Side-chain substitutions in a minibinder against an SGNH hydrolase-type esterase domain

The target is an SGNH hydrolase-type esterase domain-containing protein from the NPAAA clade, and the sequence used here may be just one domain of it. Its binding site combines helix, strand and loop, and faces a helical minibinder of 72 residues.

Target sequence: MVGPVRPQFVLFGSSIVQLSFSLQGWGAILAHLYARKADIILRGYSGWNSRRAVQVLDEIFPKNATEQPELIIVYFGGNDSLLPHPSGLGQHVPLQEYIENMRKIAIHLKSLSKKTRLIFLGAPPVNEAQIYGTSVLQGQRLRNNESCRIYSEACLELCREMNIMAIDLWLCTPEKG

Starting binder: SDELQKRYRKSLDKVIEMIKKGESKKKVSKAVKELMKEVDKEEDPDDDESVIMRVIRNSYIANFVAQQYPPN

A model of the two together, with the target as the first chain:
Amino acid sequence: MVGPVRPQFVLFGSSIVQLSFSLQGWGAILAHLYARKADIILRGYSGWNSRRAVQVLDEIFPKNATEQPELIIVYFGGNDSLLPHPSGLGQHVPLQEYIENMRKIAIHLKSLSKKTRLIFLGAPPVNEAQIYGTSVLQGQRLRNNESCRIYSEACLELCREMNIMAIDLWLCTPEKG
Amino acid sequence: SDELQKRYRKSLDKVIEMIKKGESKKKVSKAVKELMKEVDKEEDPDDDESVIMRVIRNSYIANFVAQQYPPN
Repeated sequence: MVGPVRPQFVLFGSSIVQLSFSLQGWGAILAHLYARKADIILRGYSGWNSRRAVQVLDEIFPKNATEQPELIIVYFGGNDSLLPHPSGLGQHVPLQEYIENMRKIAIHLKSLSKKTRLIFLGAPPVNEAQIYGTSVLQGQRLRNNESCRIYSEACLELCREMNIMAIDLWLCTPEKG
Repeated sequence: SDELQKRYRKSLDKVIEMIKKGESKKKVSKAVKELMKEVDKEEDPDDDESVIMRVIRNSYIANFVAQQYPPN
């Protein structure tokens, strides 16, 4: 079903963004609230990190598109913050590379049009006791809340530096930090 | 937006302190509902960034509280 062109709000990121369209998820709620006001476009890619996102930026957000997004919500960092897998095949991205990747993403997205607004999400905390099944490949625990906090803060600091609106999803005080 | 974020953080810290003191799920849930009502009073419904921030933060607060009081 095709209707009149509406402003586009793009949700771009990894699993948090992909799952935002779950029942009662924040992406689904936004689509409801913005019915008739904006098209909410889901570009969530579970398993991606910032490195993968940079590799395909031009394909997902071509600078020569006839219509450019009015707003983009961006999230990467949880996968990047995973501890390195001994095989070298994990999702980890070194912190400085993560910061540079997020900077490249921000620069690219800002260049799309004057109307394009950006909101970055800082990585939320994880419950380490409840996530072992997905992070314990080959008997190793890769998901680490201290690392995740470091990457979350790095994203927020980059946004302050670049004057990008950021949402700080870190809600609890680290008890063992 | 910065003032709203600061007030939101301050109110959230109160909720976290209640959880640390061992307050019941019922009391914590009530405090969360009051936090959300106070933020909603100052939301500009024509300001997309304000609406988006509210929706996303409320989703994560609900998830955080649920994790503190798991079902059996």

All structures and outcomes here are computed, and no experiment backs the statements about binding. Each candidate carries a few substitutions in the binder and is compared with the template, the best design so far.

The first candidate combines K20W, I52L and Y60F. Binder K20 has no steady contact, I52 in helix 3 sits against target L30, L71, I73 and I119, and Y60 rests on target P124 and L169. If we introduce these substitutions, what we see is looser predicted binding, so the template stays. W20 and F60 reach additional target residues, but L52 loses target I73 and I119. Leucine branches farther from the backbone than isoleucine and may fit this hydrophobic pocket less well.

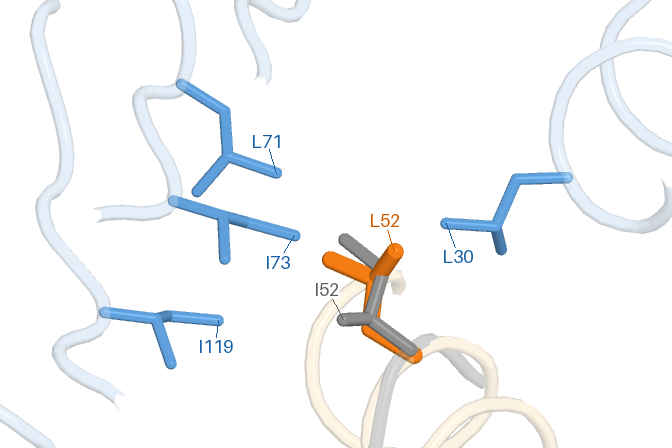
I52L with target L30, L71, I73 and I119; in the close-ups, old side chains are gray, new ones orange and target residues blue. These views use one predicted model apiece and draw its polar contacts as dashes; the text goes by what most predictions agree on, which may be fewer bonds.

The next candidate carries L12G, I56R and R57K. Binder L12 in helix 1 lies on target L171, I56 meets target W26 and L121, and R57 grazes target I167. Computed against the template, the outcome is strongly negative for binding, and the candidate is dropped. No reliable complex emerges. Plausibly, glycine removes a hydrophobic contact while arginine at 56 forces a charge onto a nonpolar surface.

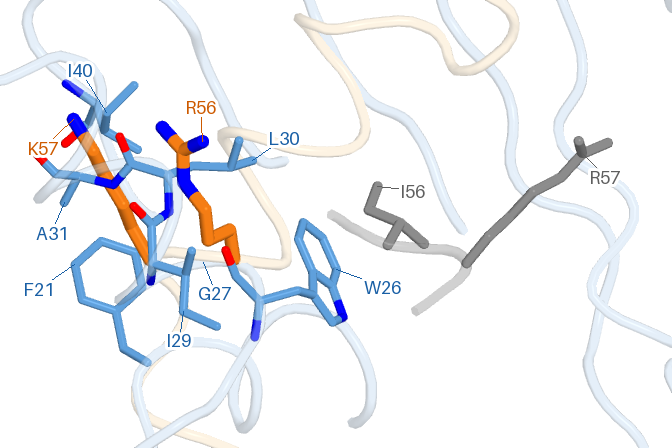
I56R and R57K laid onto the template's pose, with target residues including W26, I29 and L30.

Now Q5H, D48L and I56L are evaluated. Binder Q5 only brushes target A166, and I56 contacts target W26 and L121. D48 lies against target F9, hydrogen-bonds to target Y34 and forms a salt bridge with target R117. The result is a looser predicted binder than the template, which is retained. The pose shifts, H5 meets target L171, and L56 trades target L121 for I167 and L169. L48 touches target L71 and R117 but cannot make either of aspartate's polar bonds, a likely cost.

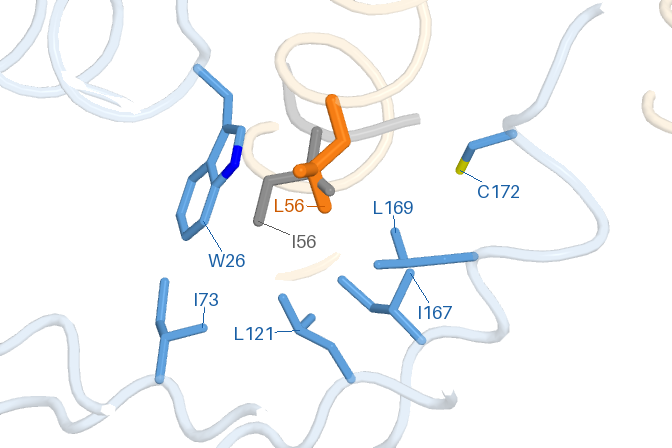
I56L with target residues including W26, L121, I167 and L169.

L12T, S59G and Y60G alter binder residues that touch target L171, W26, and the P124 and L169 pair, respectively. The set is predicted to be very unfavorable for binding and is discarded. The model cannot place this binder with confidence. Adjacent glycines remove side-chain contacts and probably destabilize helix 3, while threonine offers less nonpolar surface than leucine.

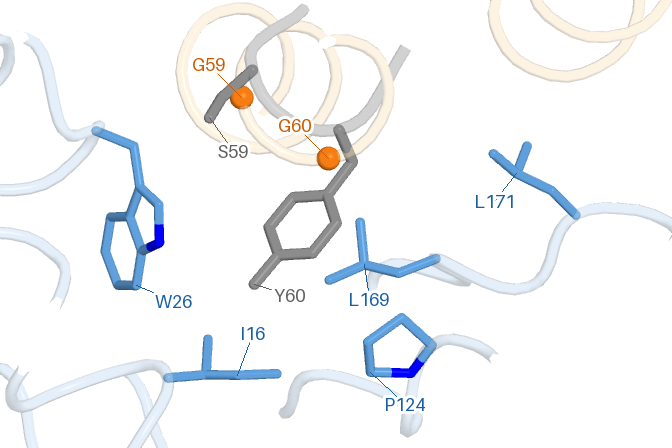
S59G and Y60G with target I16, W26, P124, L169 and L171.

Consider Q5Y, R57Y and Y60F. Binder Q5 and R57 make only glancing contact with target A166 and I167, respectively, while Y60 covers target P124 and L169. This variant's affinity is estimated to be higher than the template's, and it becomes the new template. Y5 rests on target D168, and F60 adds target I16. Y57 spreads over target I167, L169 and L171 and hydrogen-bonds to the backbone of target D168. Tyrosine seems well suited to this loop, offering a ring for its nonpolar side chains and a hydroxyl for its exposed backbone, although the three changes share the credit.

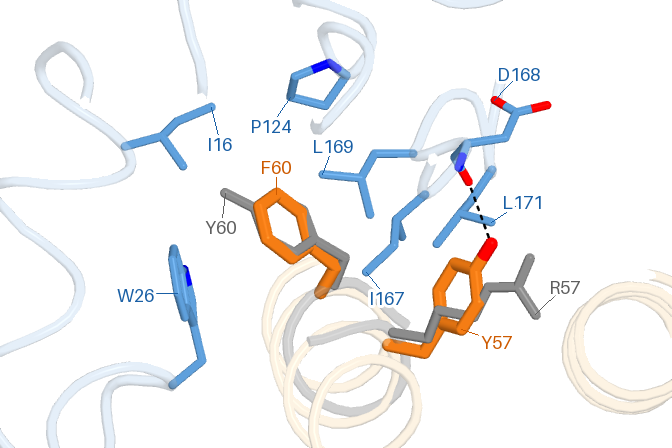
R57Y and Y60F with target residues including P124, I167, D168, L169 and L171.

The following candidate has L12Q, D46F and V51Y. Binder L12 now contacts target L171 and C172, the loop residue D46 skims target K37, and V51 leans on target Y34. With these introduced, we see much looser predicted binding and keep the template. There is no dependable pose to inspect. A polar amide at 12 may suit its nonpolar partners poorly, and tyrosine may be too large for the space valine fills.

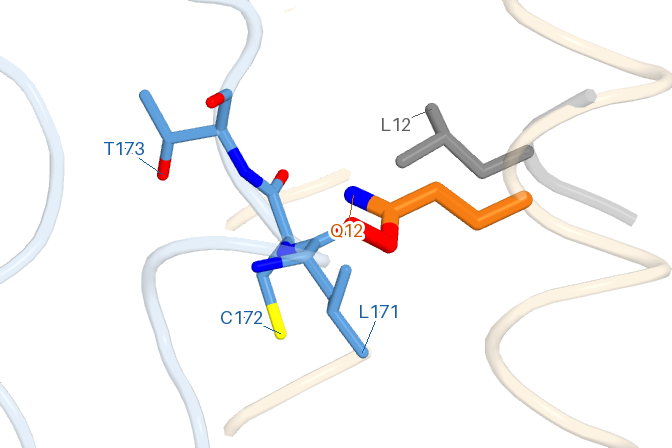
L12Q with target L171, C172 and T173.

V55I and F60W enlarge two side chains on helix 3. Binder V55 touches target W26, I29 and L30, and F60 touches target I16, P124 and L169. The computed outcome is flat for binding, so neither is carried forward. I55 additionally reaches target L33, and W60 keeps the same partners. Both positions appear to have room for modest growth, without a net benefit.

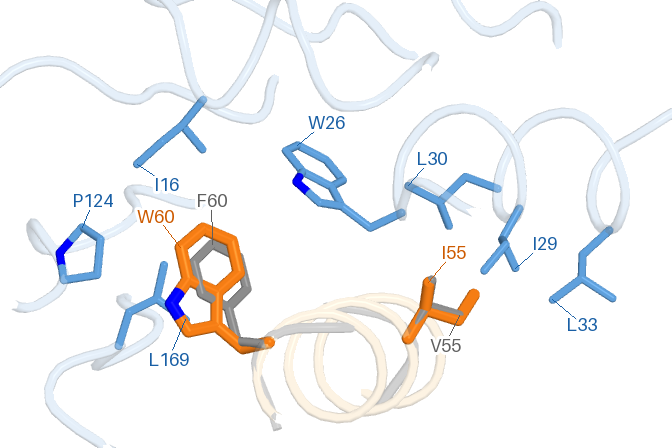
V55I and F60W with target I16, W26, I29, L30, L33, P124 and L169.

Next under evaluation are E49I, V55F and I61V. Binder E49 pairs with target R117 and lies on target M165, V55 faces target W26, I29 and L30, and I61 grazes target L171. The candidate is predicted to bind far more loosely than the template and is set aside. Its placement is uncertain. Isoleucine cannot keep the salt bridge, and a rigid phenyl ring at 55 may exceed the room that accommodated isoleucine.

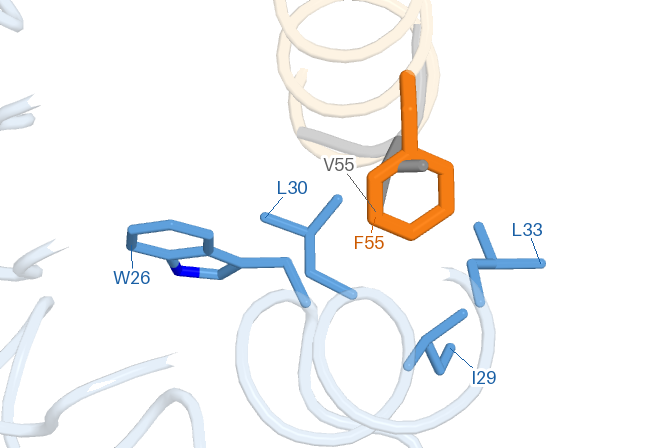
V55F with target W26, I29, L30 and L33.

D48S and I52S shrink two binder residues a helical turn apart. D48 bonds to target Y34 and R117, and I52 fills the pocket of target L30, L71, I73 and I119. The pair is predicted to be highly unfavorable for binding, leaving the template unchanged. No convincing complex forms in the model. Serine supplies neither charge nor hydrophobic bulk, so two neighboring anchors are probably lost together.

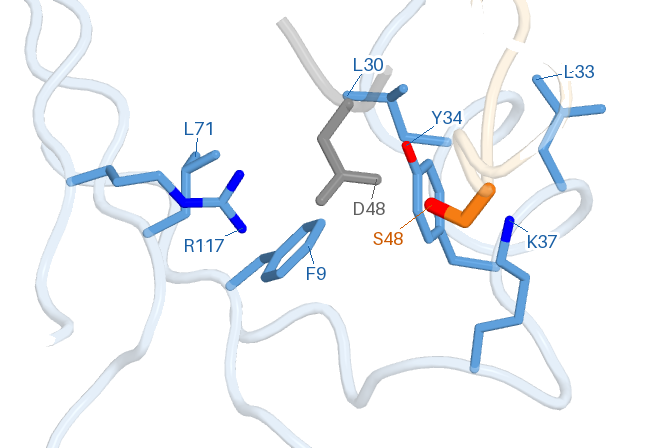
D48S laid onto the template's pose, with target residues including F9, Y34 and R117.

I52P and M53E change the same pocket residue and its neighbor, binder M53, which lies across target M165 and I167. The variant's estimated affinity is far below the template's, and it is not kept. The prediction does not settle on a trustworthy pose. Proline lacks the backbone hydrogen-bond donor that a helix needs and likely distorts helix 3, while glutamate brings a charge next to nonpolar residues.

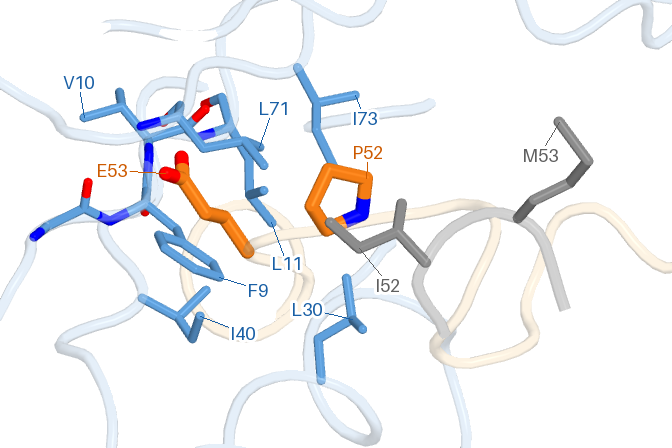
I52P and M53E laid onto the template's pose, with target residues including F9, L30, L71 and I73.

Another candidate brings D46E, Y57N and S59K. Binder D46 is marginally in touch with target K37, Y57 covers target I167, L169 and L171 and bonds to the D168 backbone, and S59 meets target W26. Introducing them gives looser predicted binding, and the template stands. E46 has no steady partner, and K59 gains a hydrogen bond to the backbone of target Q24. N57 only skims the loop, and binder Y5, R9 and L12 also lose contacts there. The missing ring is a likely cause.

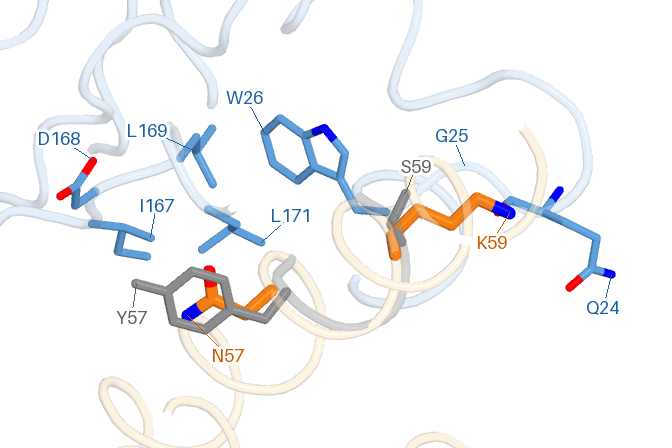
Y57N and S59K with target residues including Q24, W26, I167, D168, L169 and L171.

V51S and I61A trim binder V51, which rests on target Y34, and I61, which has little contact with target L171. Against the template, the computed outcome is negative for binding, so both are dropped. A61 remains marginal, S51 only brushes target L33 and Y34, and binder I56 loses target L121. Valine's methyl groups probably make a better partner for the aromatic ring than a small polar side chain does.

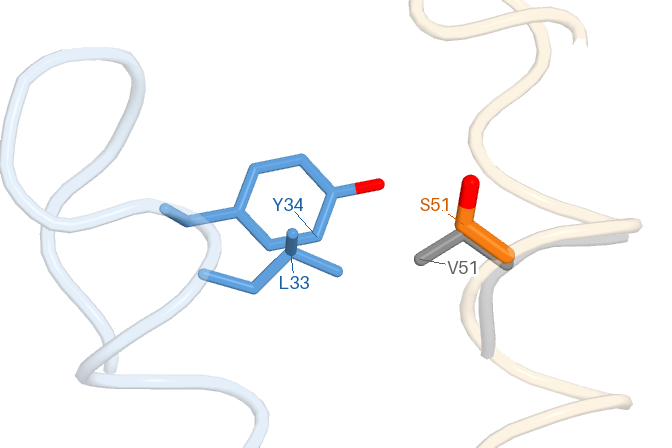
V51S with target L33 and Y34.

We turn to Y5Q, D48E and F60K. Binder Y5 lies on target D168, D48 engages target F9, Y34 and R117, and F60 covers target I16, P124 and L169. The resulting binder is predicted to be looser than the template and does not replace it. Q5 hydrogen-bonds to the backbone of target A166 and D168, and K60 moves to target C172. E48 keeps the salt bridge but loses the hydrogen bond to target Y34, while binder E49 loses its own bridge to target R117. Aspartate's shorter reach may matter as well as its charge.

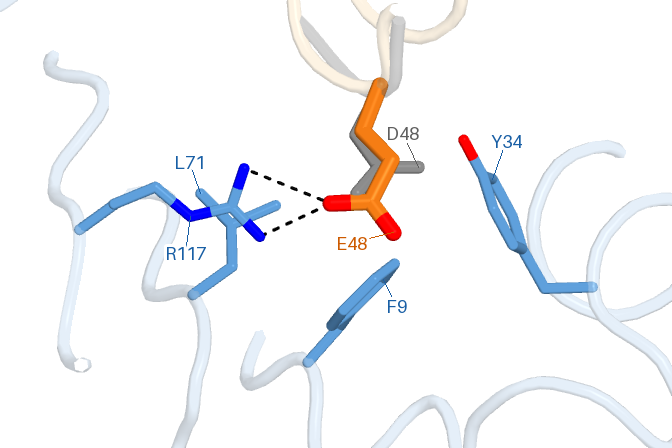
D48E with target F9, Y34, L71 and R117.

M53I, F60E and Q67E all fall in helix 3. Binder M53 contacts target M165 and I167, F60 contacts target I16, P124 and L169, and Q67 grazes target Q130. Together they are predicted to be neutral for binding, and the template is retained. I53 keeps both partners, E60 only skims target C172, and E67 has no steady contact. The contacts do not explain why these losses cost so little, but a ring at 60 is apparently not essential.

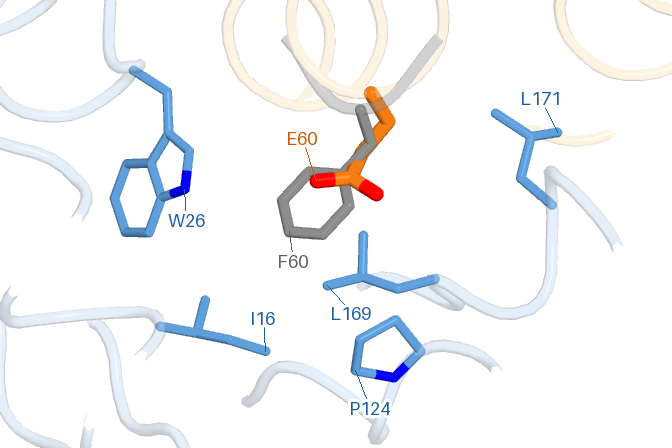
F60E with target I16, W26, P124, L169 and L171.

Now take R9K, M53Q and S59N. Binder R9 lies against target L171 and bonds to its backbone, M53 spans target M165 and I167, and S59 touches target W26. The variant's affinity is estimated to exceed the template's, and all three substitutions are carried forward. K9 and Q53 keep their predecessors' contacts, while N59 adds a hydrogen bond to the backbone of target Q24. Binder Y5 gains one to the backbone of target W170, and F60 exchanges target I16 and L169 for L171. The new polar bonds may help, though K59 also reached target Q24 in a candidate that fared worse.

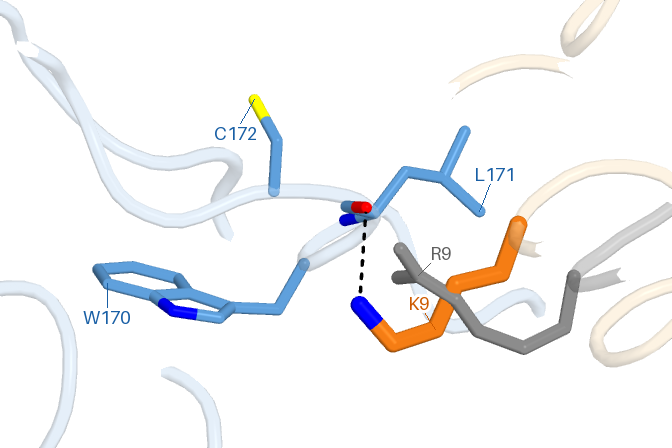
R9K with target W170, L171 and C172.

K6E and L12M both lie in helix 1, where binder K6 has no steady partner and L12 touches target L171 and C172. If we introduce them, we see tighter predicted binding, and this candidate becomes the template. E6 also lacks a steady partner, and M12 keeps the same two. Binder D48 sits more closely against target R117, while K9 loses its backbone hydrogen bond. These contacts offer no clear explanation, though flexible methionine may adapt better to the loop.

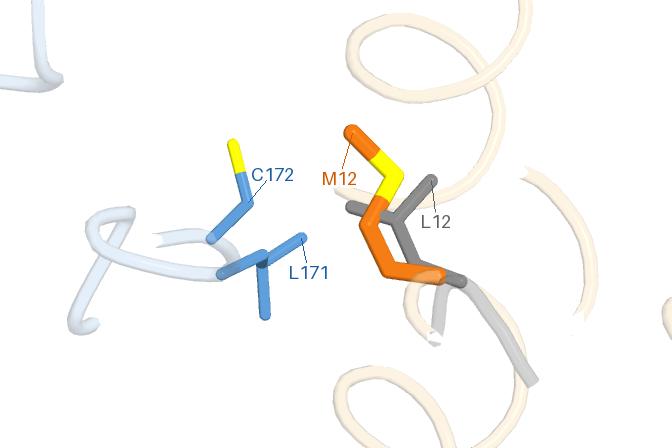
L12M with target L171 and C172.

M12L, Y57R and F60Y restore three starting residues. Binder M12 contacts target L171 and C172, Y57 lies along target I167, D168, L169 and L171, and F60 rests on target P124. The computed outcome is strongly negative for binding, so the template stays. The pose shifts, with R57 moving to target P124 and L169, and Y60 to target I167 and L171. L12 has no steady contact, and binder Y5 loses its hold on the loop. Since leucine at 12 served in earlier templates, losing Y57 is the more likely trigger.

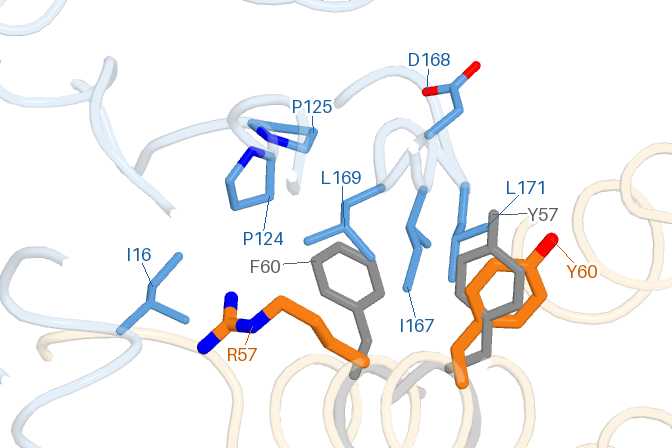
Y57R and F60Y with target residues including P124, I167, D168, L169 and L171.

Under evaluation next are I52V, Q53M and N59S. Binder I52 occupies the pocket of target L30, L71, I73 and I119, Q53 touches target M165 and I167, and N59 meets target W26 and bonds to the Q24 backbone. The result is a looser predicted binder, and the template is kept. M53 has the same partners, but V52 no longer reaches target L71, S59 loses the hydrogen bond, and binder Y57 draws back from target D168. A less completely filled pocket and the missing bond may both contribute.

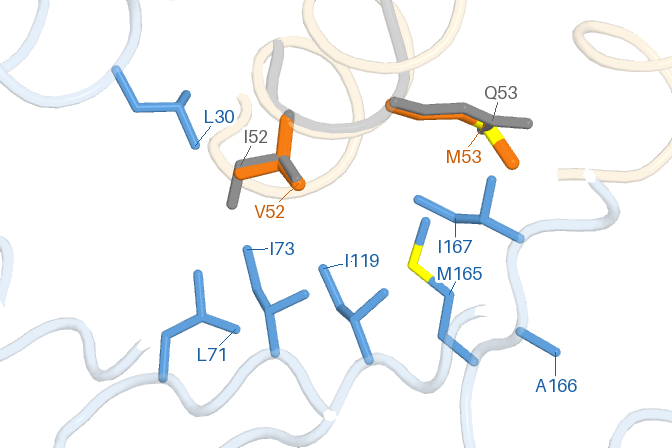
I52V and Q53M with target residues including L30, L71, I73, I119, M165 and I167.

The best design overall is therefore the template reached with K6E and L12M, which also carries Q5Y, R9K, M53Q, R57Y, S59N and Y60F. Its modelled interface is confident, and it is predicted to bind far better than the starting design.

Final binder: SDELYERYKKSMDKVIEMIKKGESKKKVSKAVKELMKEVDKEEDPDDDESVIQRVIYNNFIANFVAQQYPPN

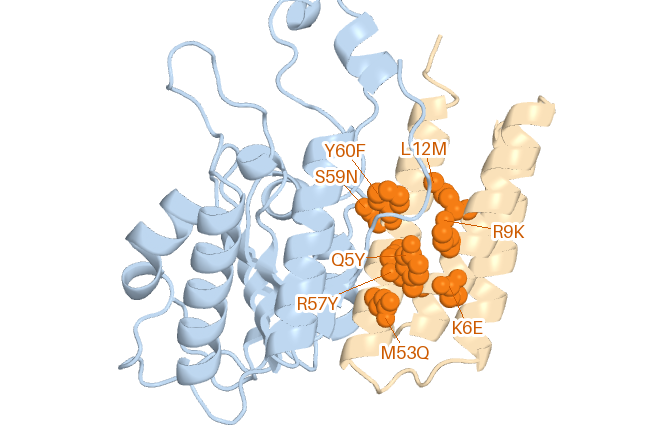
The final complex, with the target pale blue, the binder pale orange and side chains that differ from the start as orange spheres.

For this target, the predictions favor a helix with a compact aliphatic face: isoleucine at binder position 52 for the pocket of target L30, L71, I73 and I119, valine at 51 against target Y34, and valine or isoleucine at 55 and isoleucine at 56 around target W26. At one end, they favor aspartate at 48 for target Y34 and R117, with glutamate at 49 sharing the arginine. The target loop from I167 to C172 appears best served by tyrosines at binder positions 5 and 57 and methionine or leucine at 12. Asparagine at 59 can reach the target Q24 backbone, while positions 53 and 60 accept more varied side chains.

Because substitutions came in groups, these preferences are inferences. The predictions argue against glycine or proline in the contact helices, small or polar residues at 12, 51 and 52, a bulky ring at 51 or 55, a charge at 56, and giving up the aspartate at 48 or the tyrosine at 57.